Nanobody variants against a cyanobacterial anti-sigma factor antagonist

The target, an anti-sigma factor antagonist from Cyanobacteriota: MSSAIKVIQPSGILDGNQAGQFRQEIAEAVQGGSEVIIVDFQNVTFMDSSGLGALVLSLKTVRSAGGKLLICSINDQIKMLFELTDMERVFEIFDNREELEQKILES

The starting binder, a nanobody of 117 residues: EVQLVESGGGLVQPGGSLTLSCAASGFTFSDYSMAWYRQAPGKKRELVAFIFSDGRTHYMDSVKGRFTISRDNAKNSVYLQMNSLRAEDTAVYYCAAYTASGNALSWGQGTLVTVSS

Here is the predicted structure of the unmutated complex.
Amino acid sequence: MSSAIKVIQPSGILDGNQAGQFRQEIAEAVQGGSEVIIVDFQNVTFMDSSGLGALVLSLKTVRSAGGKLLICSINDQIKMLFELTDMERVFEIFDNREELEQKILES
Amino acid sequence: EVQLVESGGGLVQPGGSLTLSCAASGFTFSDYSMAWYRQAPGKKRELVAFIFSDGRTHYMDSVKGRFTISRDNAKNSVYLQMNSLRAEDTAVYYCAAYTASGNALSWGQGTLVTVSS
């Protein structure tokens, strides 16, 4: 049995080459019963528009199952990608995992 | 003390070529990733090309096959070779430096590229 909260921590480069594996991990977490999925970007150094597309599709998958997808620890390159595509208003983004966990406790 | 200075911009006809240069100082250049961004008037800045400290490269789709990013660690410089230029490539081009973890160190002042007949 999986927990209600799943942390997924991609690493390195999140681009078109990694998009499929990332989406599969999200789908498996949803199938496993996770209600809250945390994507921790602490180890992601670079993301492009294909990686962002995979993240958007994953958000839709999670929301269709009634869950929440939360993001933390994006670096400045990724932050700029969100800002330049207006995606910061689409995702719930936290500075780090500790801030995100505090928000969960308060709700 | 950290400086990035772009040069090589100018006016060019569609189908033409330009080479942009970015001279870096004030940091250990070989440890950093470098990027070229561009911003057309009235539009948001966009990533054009990225080169990691180990030399691996990444490009936005619309410039693949036309633009080449390269670095010369001995000269503390990064370059953007732009071929087959189109009107849509008209923009101010900015050089940027990133730590190995992807955090911004500095930006250049920009160099203007105008593609017009």

The site on the target combined a helical stretch (Asp76, Gln77, Met80, Glu83 and Leu84) with loop residues (Ile13, Asp15, Val44, Thr45, Phe46, Asp48, Asn75 and Asp86). All structures and outcomes here were computed, and none came from an assay.

Numbering runs sequentially along each chain and follows no antibody scheme. Every mutation was in the binder, and each variant was built from and compared with the reference, the best design up to that point. The first reference was the starting binder, which could not be placed on the target with confidence.

1. Phe50 to Tyr and Phe52 to Gly changed two CDR2 residues whose contacts were unknown. Per the model, the pair probably lowered affinity for the target. This variant had no reliable placement either, so the effect of adding a hydroxyl at one position and removing a ring at the other could not be traced to any contact.

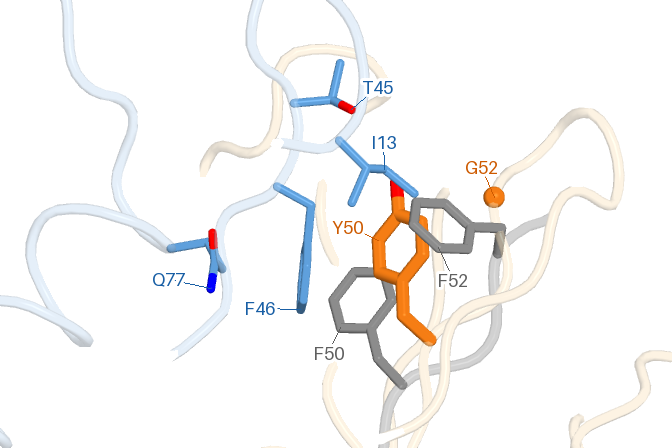
Phe50 to Tyr and Phe52 to Gly, with old side chains gray, new ones orange, and target Ile13, Thr45, Phe46 and Gln77 blue. These views use one predicted model apiece and draw its polar contacts as dashes; the discussion ignores those that don't recur across predictions.

2. Phe52 to Tyr added a hydroxyl to a CDR2 ring that had no established partner. The variant lost predicted affinity. Its position on the target was also uncertain, leaving no contacts to explain the loss.

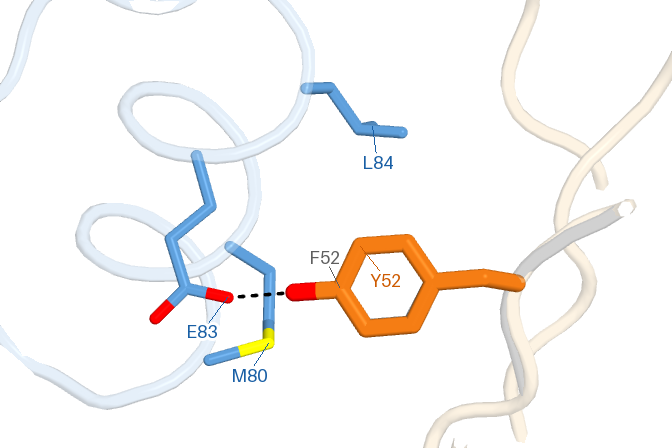
Phe52 to Tyr, with the old binder laid onto the new pose, and target Met80, Glu83 and Leu84.

3. Gly102 to Ser put a small polar side chain into CDR3, where the glycine's contacts were undefined. The binder bearing it was predicted to engage the target less tightly than the reference. No dependable complex emerged, though losing glycine may have restricted the shapes open to the loop.

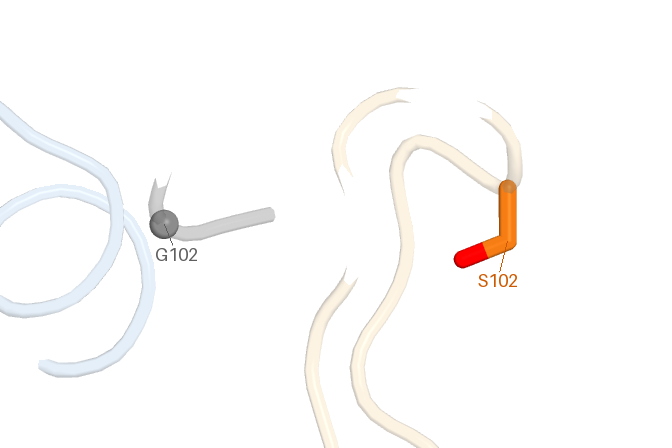
Gly102 to Ser, with the old binder laid onto the new pose.

4. Arg56 to Tyr replaced a flexible, positively charged CDR2 side chain, again without known partners, with an aromatic one. Taken alone, this mutation appeared in the model to weaken binding. The binding mode remained unresolved and offered no explanation.

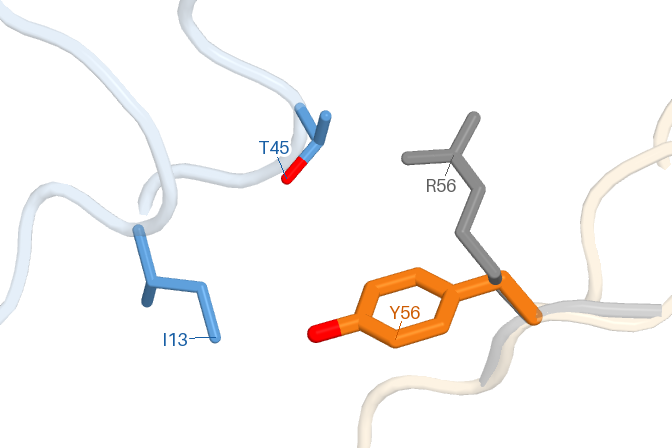
Arg56 to Tyr, with the old binder laid onto the new pose, and target Ile13 and Thr45.

5. Ala104 to Leu enlarged a nonpolar CDR3 side chain to which no contacts could be assigned. According to the model, it probably boosted affinity, and the variant became the reference. The binder now had a defined placement, with Leu104 resting against target Asp76 and hydrogen-bonding to it through the binder's backbone. Alanine has the same backbone groups, so the gain plausibly came from extra packing that helped seat the loop against the helix.

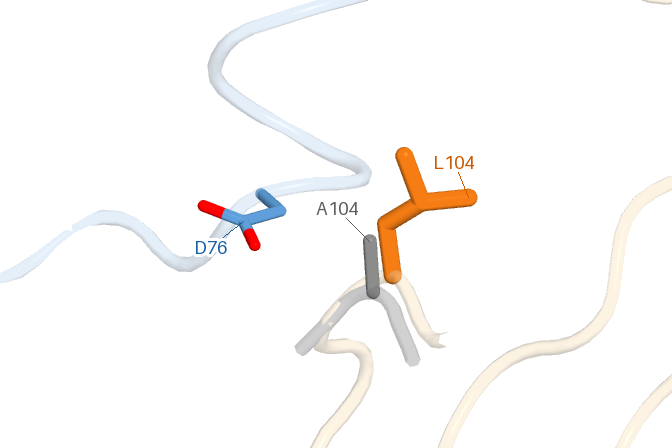
Ala104 to Leu, beside target Asp76.

6. Ser101 to Val altered a CDR3 residue whose backbone hydrogen-bonded to target Asn75. The variant lost affinity in the prediction. Val101 kept that bond, so the contacts did not account for the difference. A branched, nonpolar side chain may have suited this polar stretch less well than a small hydroxyl-bearing one.

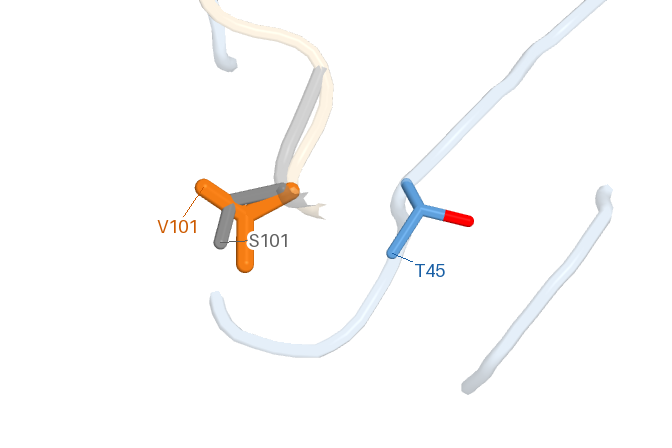
Ser101 to Val, near target Thr45.

7. His58 to Tyr in CDR2 came with Asn103 to Leu in CDR3. His58 had lain against target Phe46 and Asp48, while Asn103 had touched target Asp76 and hydrogen-bonded to its backbone. The binder bearing both was expected to engage the target less tightly than the reference. Tyr58 retained the histidine's partners, but Leu103 only grazed target Asn75 and Asp76. Leucine has no side-chain amide, making the missing hydrogen bond a likely cause, although the mutations were not separated.

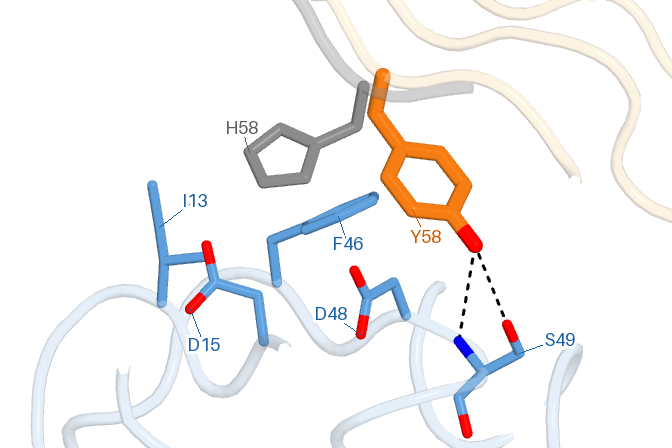
His58 to Tyr, among target Ile13, Asp15, Phe46, Asp48 and Ser49.

8. Phe52 to Tyr was made again, now in the Leu104 background, where the phenylalanine sat against target Ile13 and Phe46. On its own, this mutation gave far weaker modelled binding than the reference. The binder could no longer be placed reliably. I would infer that this hydrophobic patch had no room for the added hydroxyl, or no partner to satisfy it.

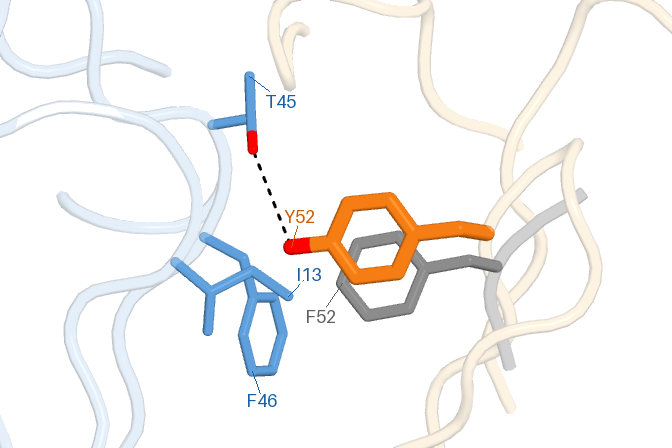
Phe52 to Tyr, with target Ile13, Thr45 and Phe46.

9. Gly102 to Leu added bulk where CDR3 had formed a backbone-to-backbone hydrogen bond with target Gln77. Per the model, it lowered affinity sharply. The defined placement was lost as well. Two backbones this close may leave little space for a side chain, or the loop may need glycine's unusual backbone angles. Either reading would also fit the earlier serine result.

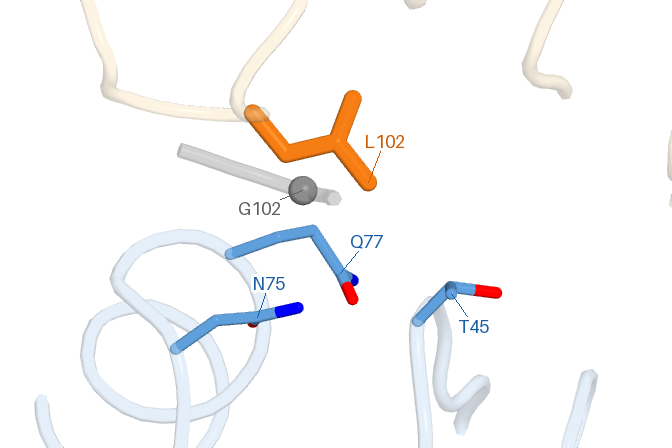
Gly102 to Leu, with target Thr45, Asn75 and Gln77.

10. Tyr98 to Gln and Leu104 to Lys changed CDR3 at two points. Tyr98 had leaned on target Gln77, and Leu104 had supplied packing and a backbone hydrogen bond at target Asp76. The double variant lost computed affinity. Lysine near aspartate might suggest a salt bridge, but there was no trustworthy complex to support one. Losing the ring, the leucine's packing or both could have unsettled the loop.

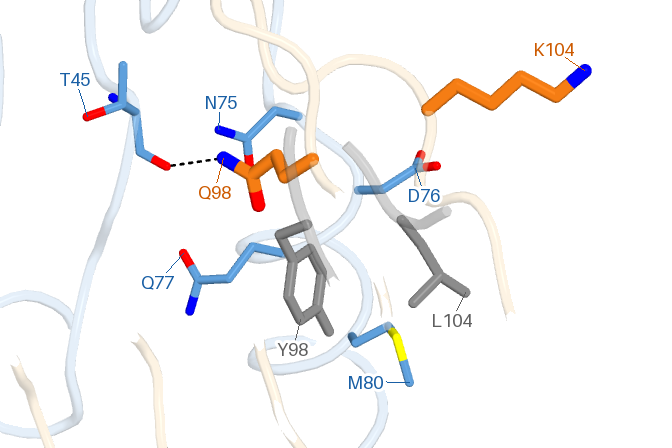
Tyr98 to Gln and Leu104 to Lys, with target Thr45, Asn75, Asp76, Gln77 and Met80.

11. Phe52 to His and Tyr98 to Phe altered the CDR2 ring that met target Ile13 and Phe46 and the CDR3 ring that met target Gln77. The binder bearing them was predicted to engage the target more tightly than the reference, and both were carried forward with Leu104. His52 kept the same partners with a smaller ring, while Phe98 touched target Met80 as well as Gln77. A ring without a hydroxyl could be a better neighbour for nonpolar methionine, but neither mutation could be credited alone.

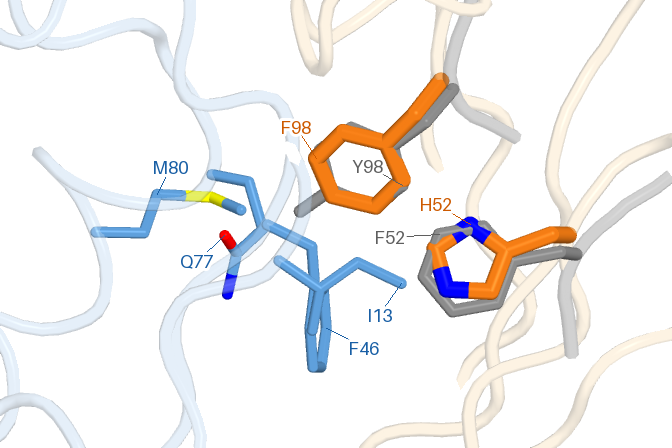
Phe52 to His and Tyr98 to Phe, with target Ile13, Phe46, Gln77 and Met80.

12. Arg56 to Ser shortened a CDR2 side chain that had only brushed target Ile13. Taken alone, it appeared to tighten modelled binding, and this variant became the reference. Ser56 made no persistent contact with the target, so no new interaction explained the gain. Perhaps a long, charged side chain had been a burden beside the hydrophobic patch. A preference for something small would also fit the earlier tyrosine result.

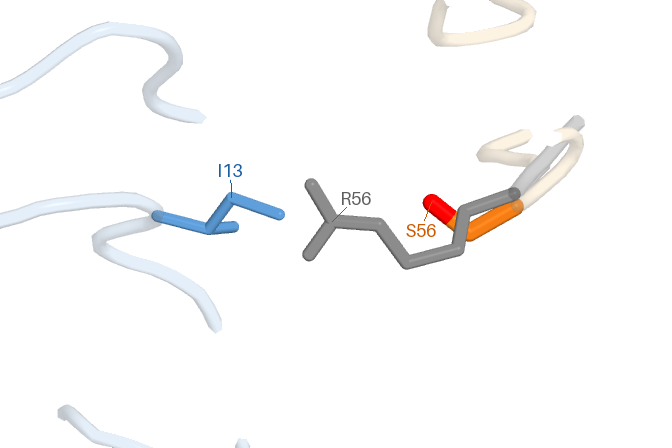
Arg56 to Ser, near target Ile13.

13. Phe98 to Pro removed the CDR3 aromatic ring that had lain against target Gln77 and Met80. The model indicated a large fall in affinity. No convincing binding mode remained. Proline has much less reach, lacks a backbone NH and constrains the chain, so it may have both removed packing and distorted the base of the loop.

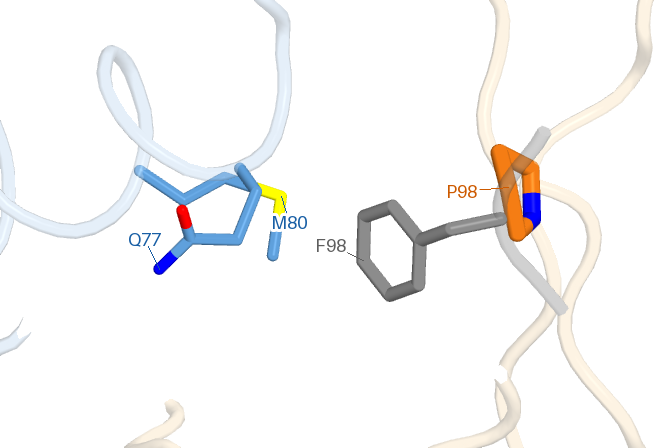
Phe98 to Pro, with the variant laid onto the earlier design's pose, and target Gln77 and Met80.

14. Phe50 to Pro replaced a CDR2 residue that had packed against target Phe46. The variant suffered a large loss of predicted affinity. Pro50 still touched Phe46, but binder His58 no longer did, and binder Arg45 gained a contact with target Leu84. Proline fits poorly in a beta strand and offers no aromatic face, so it probably disturbed the group of rings around target Phe46.

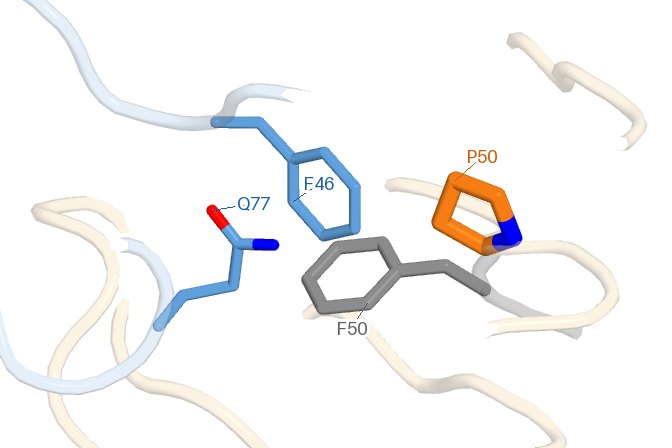
Phe50 to Pro, with target Phe46 and Gln77.

15. His52 to Asp and Gly102 to Glu introduced two acidic side chains. His52 had rested on target Ile13 and Phe46, and Gly102 had bonded to the backbone of target Gln77. This binder was computed to engage the target far less tightly than the reference. Its placement became uncertain. Asp52 would bring charge to a nonpolar patch, while Glu102 would add bulk and negative charge near target Asp76, and either could have been responsible.

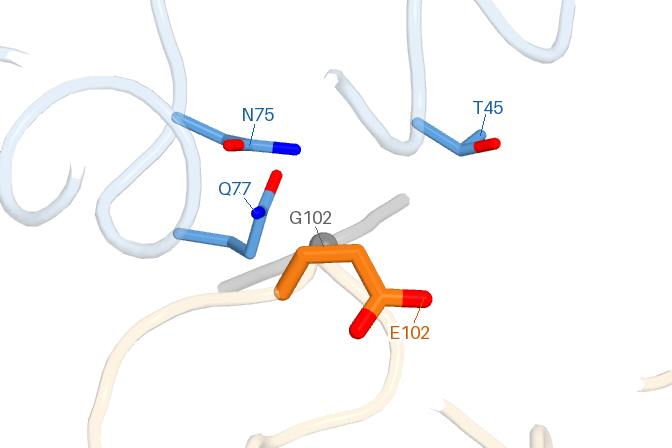
Gly102 to Glu, with target Thr45, Asn75 and Gln77.

16. Ser101 to Met lengthened the CDR3 residue whose backbone bonded to target Asn75. With this mutation alone, binding was expected to be far weaker than for the reference. Yet the bond survived, Met101 reached target Thr45, and binder Tyr37 gained a contact with target Leu84. These additions did not explain the loss. As with valine, a larger nonpolar residue may have compromised how the loop sat.

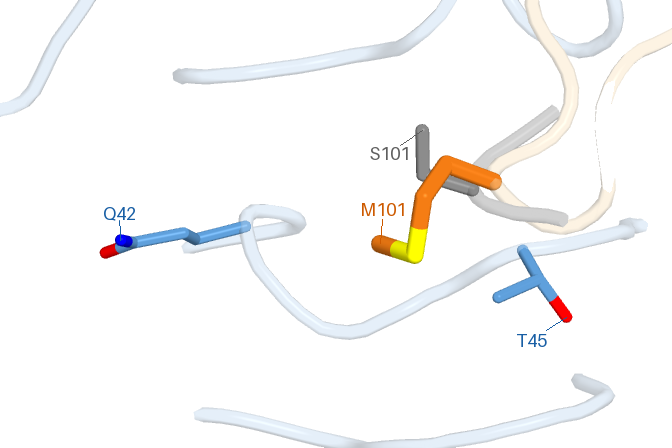
Ser101 to Met, with target Gln42 and Thr45.

17. Phe50 to Met in CDR2 was paired with Ala100 to Ile in CDR3. Phe50 had met target Phe46, and Ala100 had just skimmed target Thr45. Per the model, the pair lowered affinity greatly. Both new residues kept those contacts, while binder His58 exchanged target Asp15 for Asp48. Methionine may have been a poor substitute for ring-to-ring packing, or isoleucine may have crowded the loop, but the variant could not distinguish the two.

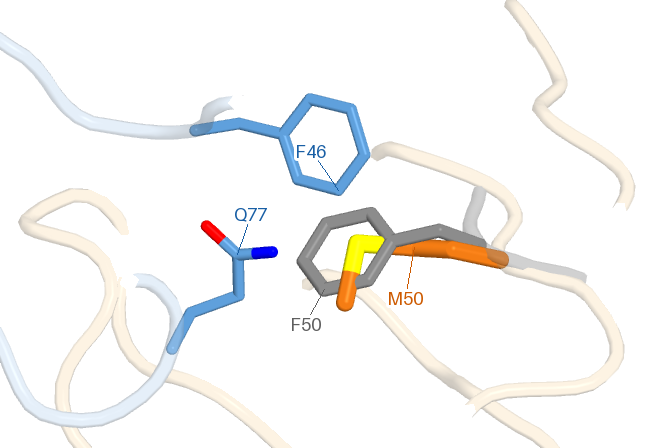
Phe50 to Met, with target Phe46 and Gln77.

18. Gly102 to Ala and Asn103 to Asp changed CDR3 neighbours that had hydrogen-bonded to the backbones of target Gln77 and Asp76, respectively. The variant lost a great deal of predicted affinity. It also lacked a reliable position on the target. Even a methyl group may have been too much at 102, and Asp103 would trade a hydrogen-bond donor for a negative charge beside target Asp76. Their separate effects remained unknown.

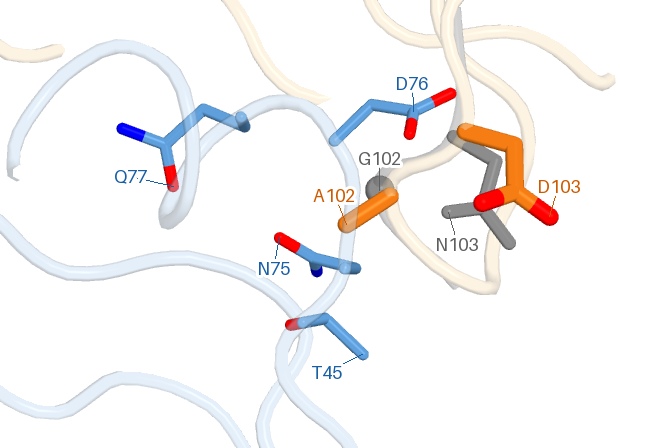
Gly102 to Ala and Asn103 to Asp, with the variant laid onto the earlier design's pose, and target Thr45, Asn75, Asp76 and Gln77.

The best design overall was variant 12, carrying Phe52 to His, Arg56 to Ser, Tyr98 to Phe and Ala104 to Leu: EVQLVESGGGLVQPGGSLTLSCAASGFTFSDYSMAWYRQAPGKKRELVAFIHSDGSTHYMDSVKGRFTISRDNAKNSVYLQMNSLRAEDTAVYYCAAFTASGNLLSWGQGTLVTVSS

Its predicted binding ranked far above that of the starting binder, and its interface was modelled with moderate confidence.

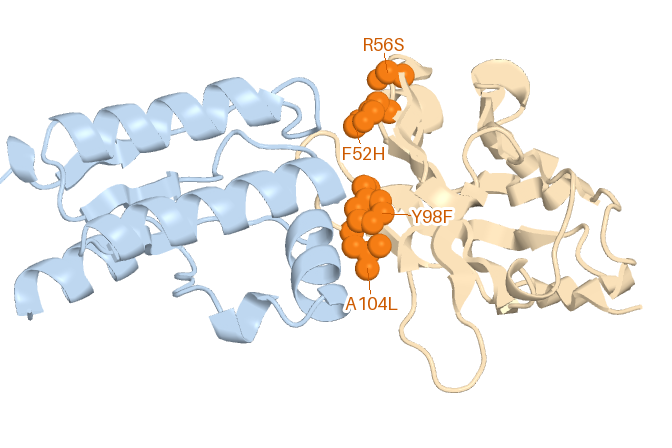
The whole final complex, with the target pale blue, the binder pale orange and the side chains that differ from the start as orange spheres.

Around target Ile13 and Phe46, the predictions favored a cluster of rings. Binder Phe50, His52 and His58 all met Phe46, joined by framework Leu47, and both histidines also reached Ile13. Nearby, binder position 56 did best with a small, neutral serine that stayed clear of the target.

Along target Asn75 to Gln77, the predictions favored a closely fitted CDR3 held largely by backbone hydrogen bonds. That meant a small polar serine at 101, glycine at 102, an asparagine amide at 103 and leucine at 104 for packing. Binder Phe98 covered target Gln77 and Met80, with framework Tyr37 and Trp107 also against Met80. Farther along, binder Lys44 and Glu46 touched target Leu84, and Lys44 bonded to the backbone of target Glu83 and formed a salt bridge with target Asp86. These framework positions were never varied, so their preferences went untested.

The predictions argued against any side chain at binder position 102, larger nonpolar residues at 101, tyrosine at 52 and proline at 50 or 98. On the less direct evidence of paired mutations, they also discouraged giving up the rings at 50, 52 and 98, replacing Asn103, or putting a charge at 52 or 104. Added contacts did not always raise predicted affinity, and preserving the fit of the CDR3 backbone seemed to matter more.